# Designing a minibinder against an SMI1/KNR4 family protein

The target was an SMI1/KNR4 family protein from Bacillota, or possibly one domain of it. Its binding site spanned helices, strands and loops, mixing charged side chains with aromatic and aliphatic patches.

Target sequence: MSYKDYKKAVELIEKNKEGLYKSDGASIEAINLAEEMLDLKFSKLYREFLLSFGALSFNGEEIFGIVSSEDLTIKGEPNGIWLTLKERESSNLPNNLIVIYNTGYSELLCLDYNNVNKENEPRVVLFVPGVDLEYQTYEVISDDLGSFLLDRVNFALGSNLGID

Starting binder, 77 residues: MDYEEARRLFFSPFKRKLRRALRRFFKLTGKSIEAFLELLEKRMEYMREIYYDEGNEDLREYFEYRLKIFKEFLEER

Predicted structure:
Amino acid sequence: MSYKDYKKAVELIEKNKEGLYKSDGASIEAINLAEEMLDLKFSKLYREFLLSFGALSFNGEEIFGIVSSEDLTIKGEPNGIWLTLKERESSNLPNNLIVIYNTGYSELLCLDYNNVNKENEPRVVLFVPGVDLEYQTYEVISDDLGSFLLDRVNFALGSNLGID
Amino acid sequence: MDYEEARRLFFSPFKRKLRRALRRFFKLTGKSIEAFLELLEKRMEYMREIYYDEGNEDLREYFEYRLKIFKEFLEER
């Protein structure tokens, strides 16, 4: 379940706070403005993430969001609002996608508001900037933000334990 | 985290992510590994220019480290 995975991920982060860096949580006003700028209605899990964290890094795994409630246009990758708008302009990123993660190898992972699960949460899909849109398959990487966050937290903790 | 531990963690996860990205690119396009490496180099240069224009020196170091990992991968082929 999407909320169960999200809460489990948060519990793991709380038990390992030394690896956590986050923004101040976003204000409700900033979230509403971001929805206006992107012309999208954010899902319940993404709103909760933005309210609680803004954006976060856990042991080097970054999940993009709102880095400043006072300026949604701060340039740079932790700012998922700016990056989403930038990629719409520069790489023809579809308007139904919000970028939440960069693998570092020309792969953006995105919330897809045209591909929701049973709980009405957008799935996380692949977009490869610089590849023509006709080739993009928007491969599902994770069932929602909750499952994705849990996967990244488990990955970050497994790497620290030296298990390949 | 000491230097050797950090090095082990960075090299292992990054190479796995790189191999996966190569596989996905080939699945999407049918194009060569050289086409992917060209795409990746252009993308990294674009992102580097953005970070310099933003004045973010910490992200510059991180970006150059990823480029180093990429070049090491090429040499191991």

All structures and outcomes described here were predicted, and none came from a binding measurement.

Initially, the binder's first helix lay along target Phe155, Tyr105 and Val131, the second reached target Glu87 and Trp82, and the third touched target Gly104. Each round mutated the incumbent, the best binder so far, and was compared with it. Residues belong to the binder unless marked as the target's.

## Round 1

Mutating arginine 24 to glutamate, leucine 39 to arginine and isoleucine 50 to asparagine was strongly disfavored by the calculation. No reliable complex emerged. Arg24 had formed a salt bridge with target Glu107, which glutamate would probably repel. Leu39 and Ile50 had offered nonpolar surfaces to target Gly130 and Trp82, respectively.

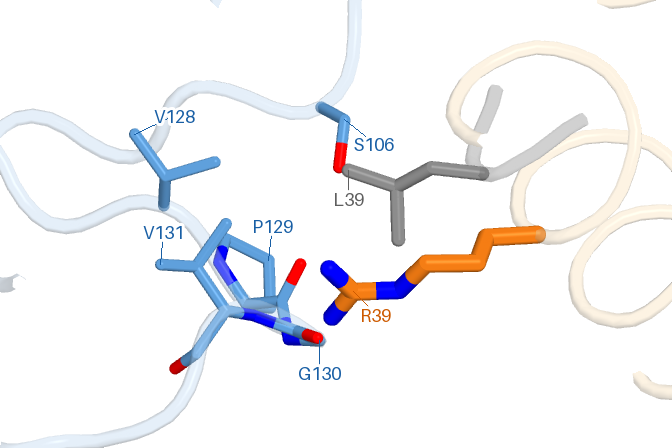
Leucine 39 to arginine, overlaid on the earlier pose near target Pro129 and Gly130, with the old side chain gray, the new one orange and target residues blue. Here and below, any dashes link polar atoms that lie close in one sampled model; the discussion ignores those that don't recur across predictions.

## Round 2

With leucine 9 to tyrosine, arginine 20 to isoleucine and isoleucine 50 to asparagine, the design ranked better and became the incumbent. Tyr9 brushed target Ala156 to Gly158, whereas leucine had lacked a steady partner. Position 20 traded a marginal contact with target Glu107 for packing against target Asp164, whose backbone gained a hydrogen bond from Arg16. Asn50 still met target Trp82, suggesting that it had not caused the previous setback alone.

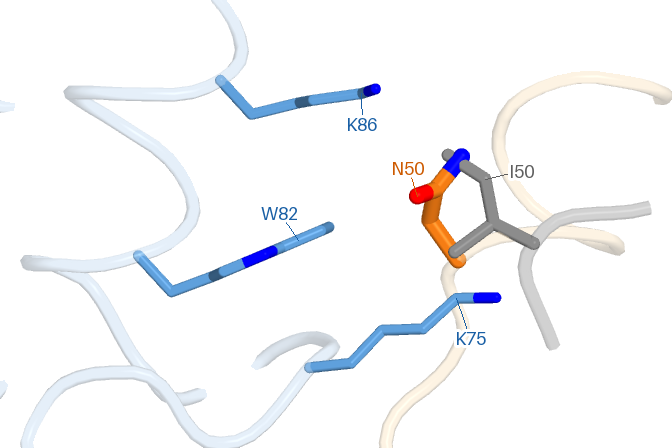
Isoleucine 50 to asparagine, with target Lys75, Trp82 and Lys86.

## Round 3

Tyrosine 3 to lysine and phenylalanine 14 to serine lowered predicted affinity. The binder's placement became uncertain. Tyr3 had made no lasting contact, while Phe14 had formed a backbone hydrogen bond to target Tyr105. Serine could also make that bond, so the ring may have helped position the helix.

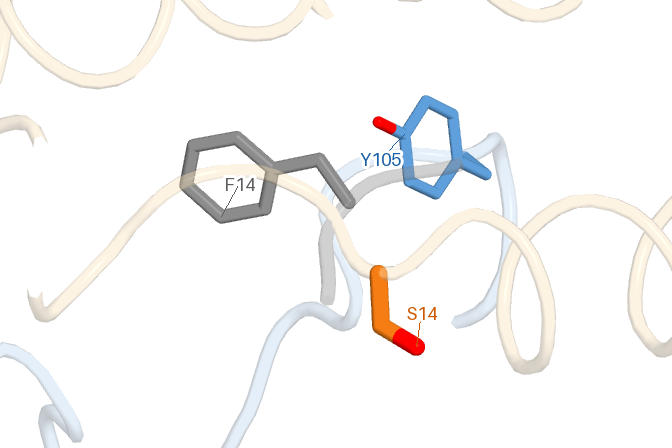
Phenylalanine 14 to serine, overlaid on the earlier pose beside target Tyr105.

## Round 4

Arginine 16 to glycine with alanine 21 to valine ranked worse, yielding no dependable pose. Glycine removed the side chain bonded to target Asp164 and may have loosened the helix. Branched valine may have fitted poorly where Ala21 had rested against target Glu107.

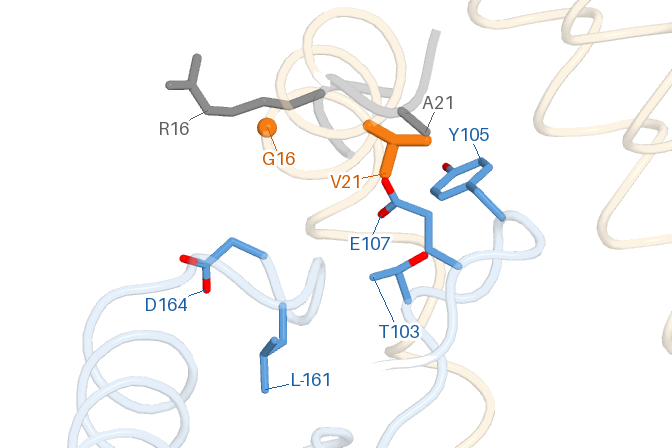
Alanine 21 to valine and arginine 16 to glycine, with target Tyr105, Glu107 and Asp164.

## Round 5

Serine 12 to tyrosine and leucine 28 to methionine were predicted to be advantageous, and both were kept. Position 12 had no steady partner before or after. Leu28 had touched target Val128 and Thr137, whereas Met28 spread across target Leu126, Val128, Val131, Tyr135 and Gln136. Its longer, flexible chain plausibly suited this largely nonpolar patch, although contacts also changed elsewhere: Tyr51 reached target Trp82, and Arg16 lost its hydrogen bond.

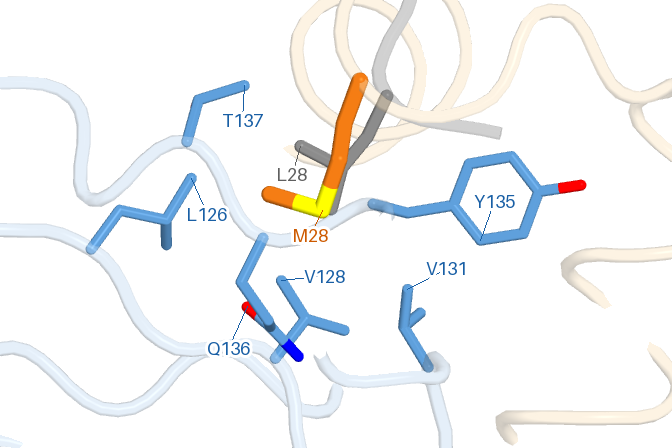
Leucine 28 to methionine, with target Leu126, Val128, Val131 and Tyr135.

## Round 6

Phenylalanine 14 to tyrosine, lysine 17 to phenylalanine and leucine 39 to phenylalanine together ranked far worse. Tyr14 made a backbone hydrogen bond to target Tyr105, and Phe39 added contact with target Val131. However, position 17 gave up its salt bridge to target Glu61 and hydrogen bond to target Tyr101. The new aromatic packing apparently could not compensate for these and other losses.

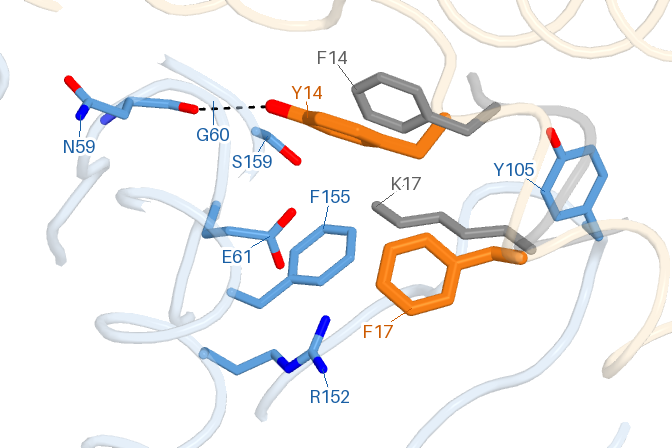
Lysine 17 to phenylalanine and phenylalanine 14 to tyrosine, with target Glu61, Tyr105 and Arg152.

## Round 7

Arginine 43 to lysine, tyrosine 46 to leucine and arginine 66 to serine were predicted to be severely damaging. The variant could not be placed reliably. Arg43 had paired with target Glu87, Tyr46 had touched target Ser90, and Arg66 had hydrogen-bonded to the backbone of target Gly104. Retaining a positive charge at position 43 was insufficient in this combination.

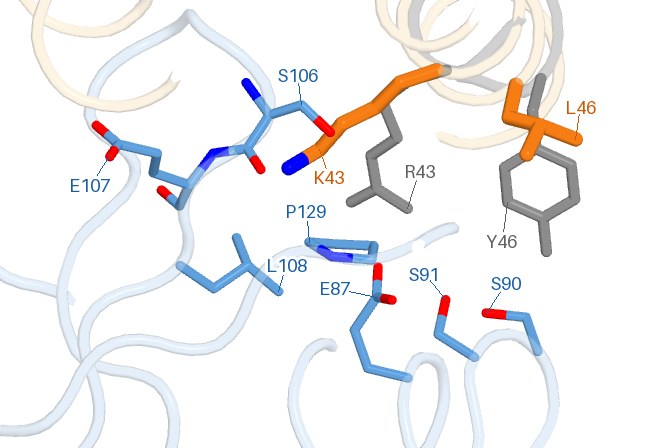
Arginine 43 to lysine and tyrosine 46 to leucine, overlaid on the earlier pose near target Glu87, Ser90 and Pro129.

## Round 8

Arginine 16 to tyrosine and arginine 66 to lysine were predicted to be tolerated, ranking about level with the incumbent, which stayed. Tyr16 made fuller contact with target Phe155 and Asp164, while Lys66 touched target Gly104 without arginine's hydrogen bond. The effects may have been small or may have cancelled.

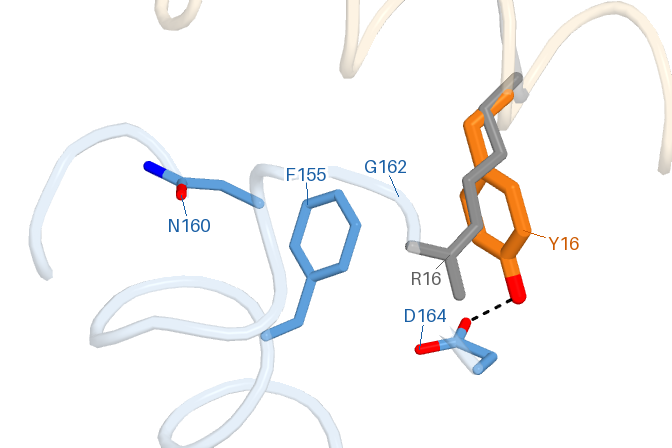
Arginine 16 to tyrosine, with target Phe155 and Asp164.

## Round 9

After proline 13 to lysine, leucine 40 to alanine and arginine 66 to lysine, predicted affinity rose sharply, and all three were carried forward. Pro13 had lacked a steady contact, but Lys13 formed a salt bridge with target Glu61. Removing proline may also have regularized the helix. The smaller Ala40 still met target Tyr105, and Lys66 left target Gly104 to graze target Glu77. The whole binder shifted, bringing Phe14 against target Gly104 and Tyr105, and no single mutation could be credited.

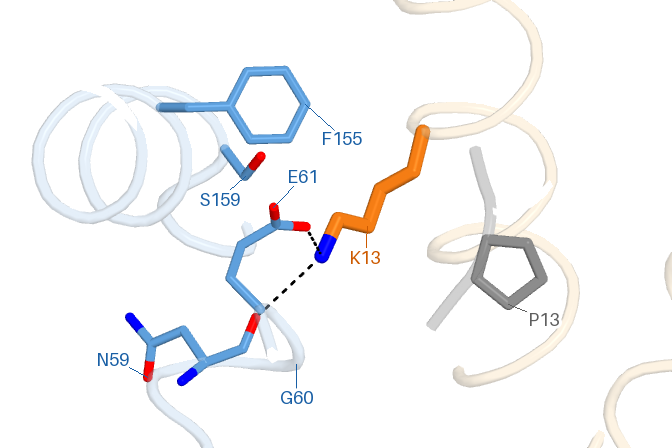
Proline 13 to lysine, with the old binder overlaid on the new pose near target Glu61 and Phe155.

## Round 10

Leucine 37 to methionine, aspartate 53 to asparagine and phenylalanine 73 to isoleucine made binding much less likely, by the model. All three positions disengaged. Leu37 and Phe73 had pressed against target Tyr105, and Asp53 had formed a salt bridge with target Lys75 that a neutral amide could not reproduce.

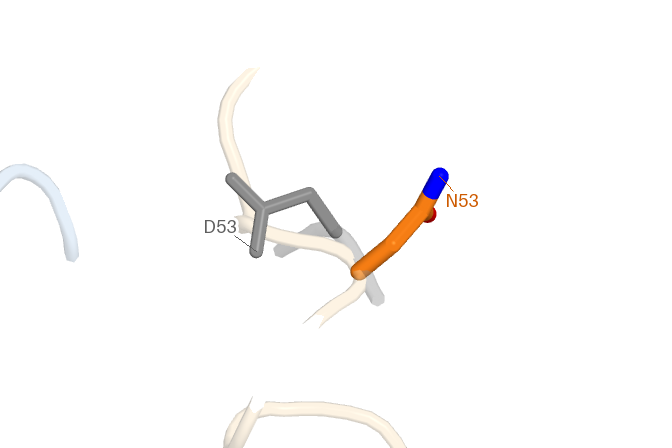
Aspartate 53 to asparagine, with the old binder overlaid on the new pose.

## Round 11

Leucine 39 to serine and arginine 43 to leucine were heavily disfavored by the calculation, which found no convincing complex. Serine offered less surface to target Gly130. Leucine could not replace the salt bridge to target Glu87 made by Arg43, which had also lain against target Ser106 and Pro129. Either loss could have contributed.

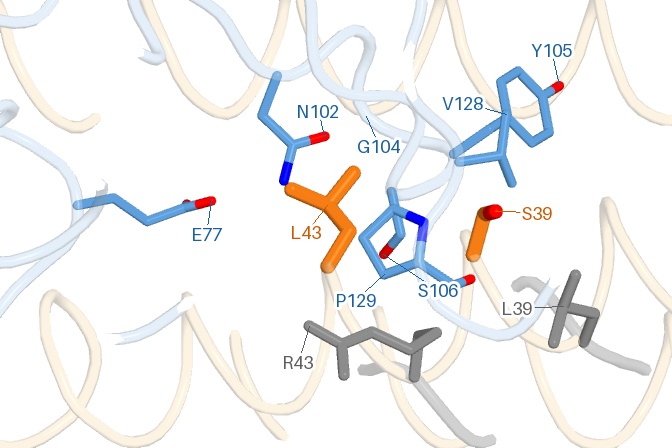
Arginine 43 to leucine and leucine 39 to serine, overlaid on the earlier pose near target Ser106, Val128 and Pro129.

## Round 12

Lysine 17 to glutamate with alanine 21 to glycine was favored by the calculation, giving a new incumbent. Lys17 had bonded to target Glu61 and Tyr101 but sat near the like-charged target Arg152. Glu17 instead formed a salt bridge with that arginine, a reversal probably made affordable because Lys13 already served target Glu61. Gly21, like alanine, only skimmed the surface. Nearby, Tyr9 settled against target Glu61 and Phe155, and Tyr12 hydrogen-bonded to the latter's backbone.

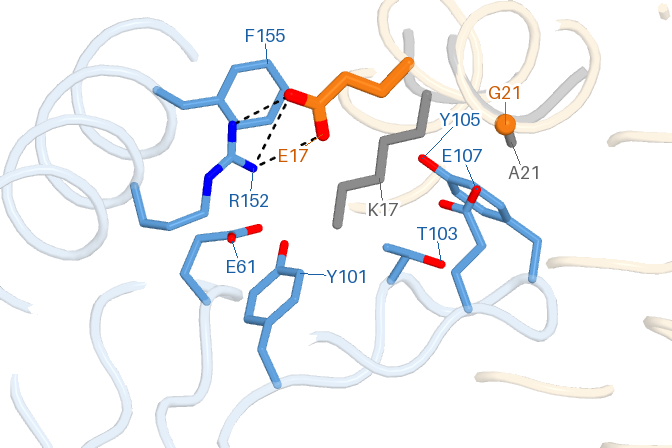
Lysine 17 to glutamate and alanine 21 to glycine, with target Glu61, Tyr105, Glu107 and Arg152.

## Round 13

With tyrosine 12 to serine and glutamate 17 to isoleucine, predicted affinity fell steeply. No trustworthy pose remained. Isoleucine could not pair with target Arg152, and serine was probably too short to reproduce tyrosine's packing and hydrogen bonds at target Phe155 and Ser159.

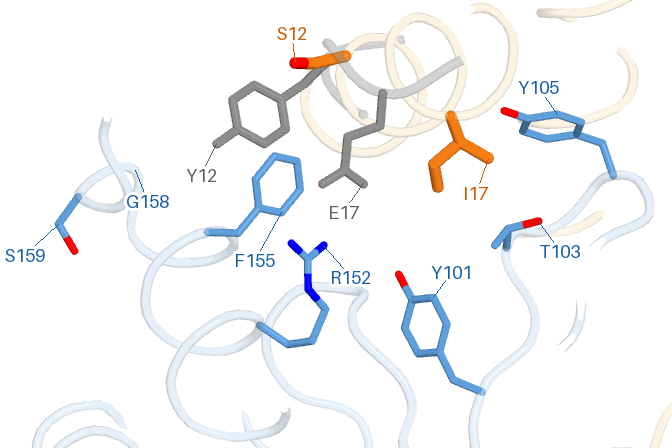
Glutamate 17 to isoleucine and tyrosine 12 to serine, with target Arg152, Phe155 and Ser159.

## Round 14

Glutamate 17 to aspartate, leucine 39 to alanine and phenylalanine 70 to methionine ranked far worse, leaving the binding mode unresolved. Aspartate kept the charge but may have fallen short of target Arg152. The other mutations trimmed the side chain touching target Gly130 and removed a ring from beside target Tyr105.

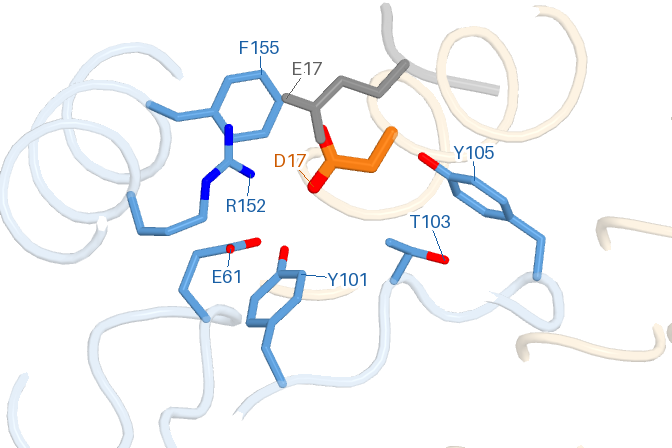
Glutamate 17 to aspartate, overlaid on the earlier pose near target Tyr105, Arg152 and Phe155.

## Round 15

Tyrosine 12 to lysine, arginine 16 to proline and asparagine 56 to aspartate were predicted to be highly damaging. The complex could not be modelled with confidence. Tyr12 and Arg16 had both leaned on target Phe155, and proline likely disturbed their helix. Aspartate also lacked the amide that had hydrogen-bonded to the backbone of target Lys75.

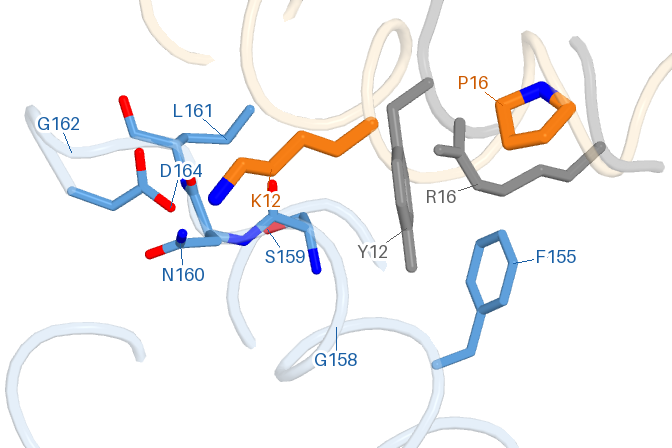
Tyrosine 12 to lysine and arginine 16 to proline, overlaid on the earlier pose near target Phe155, Gly158 and Ser159.

## What the predictions favored

The best design came from round 12 and retained the mutations from rounds 2, 5 and 9. It ranked far better than the start, with a confidently predicted interface.

Final sequence: MDYEEARRYFFYKFKRELRIGLRRFFKMTGKSIEAFLELAEKRMEYMRENYYDEGNEDLREYFEYKLKIFKEFLEER

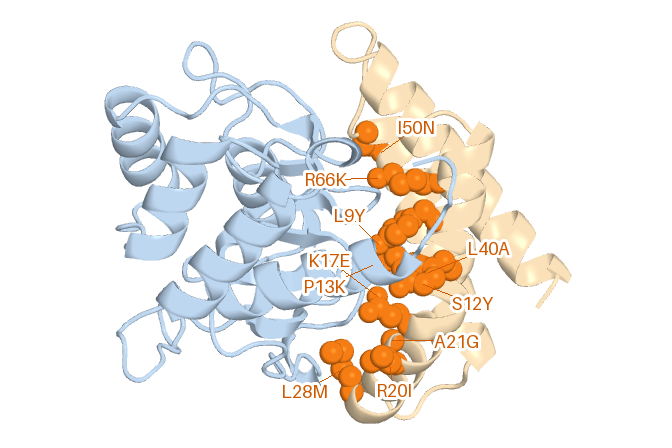
The final complex, with the target pale blue, the binder pale orange and side chains that differ from the start as orange spheres.

On the first helix, the predictions favored complementary charges: Lys13 for target Glu61, Glu17 for target Arg152 and Arg24 for target Glu107. They also favored Tyr9 and Tyr12 around target Phe155, and flexible, nonpolar Met28 on the patch around target Val128. Target Tyr105 was surrounded by nonpolar Phe14, Leu18, Phe36, Ala40 and Phe70. Further salt bridges joined Arg43 to target Glu87, Asp53 to target Lys75, and Lys66 to target Glu62 and Glu77.

Because mutations came in groups, individual preferences remained inferences. The predictions argued against removing or reversing the charges at positions 24, 43 and 53, shortening or neutralizing Glu17, replacing Leu39 or Arg43, stripping aromatic rings from around target Tyr105 and Phe155, and placing glycine or proline at position 16.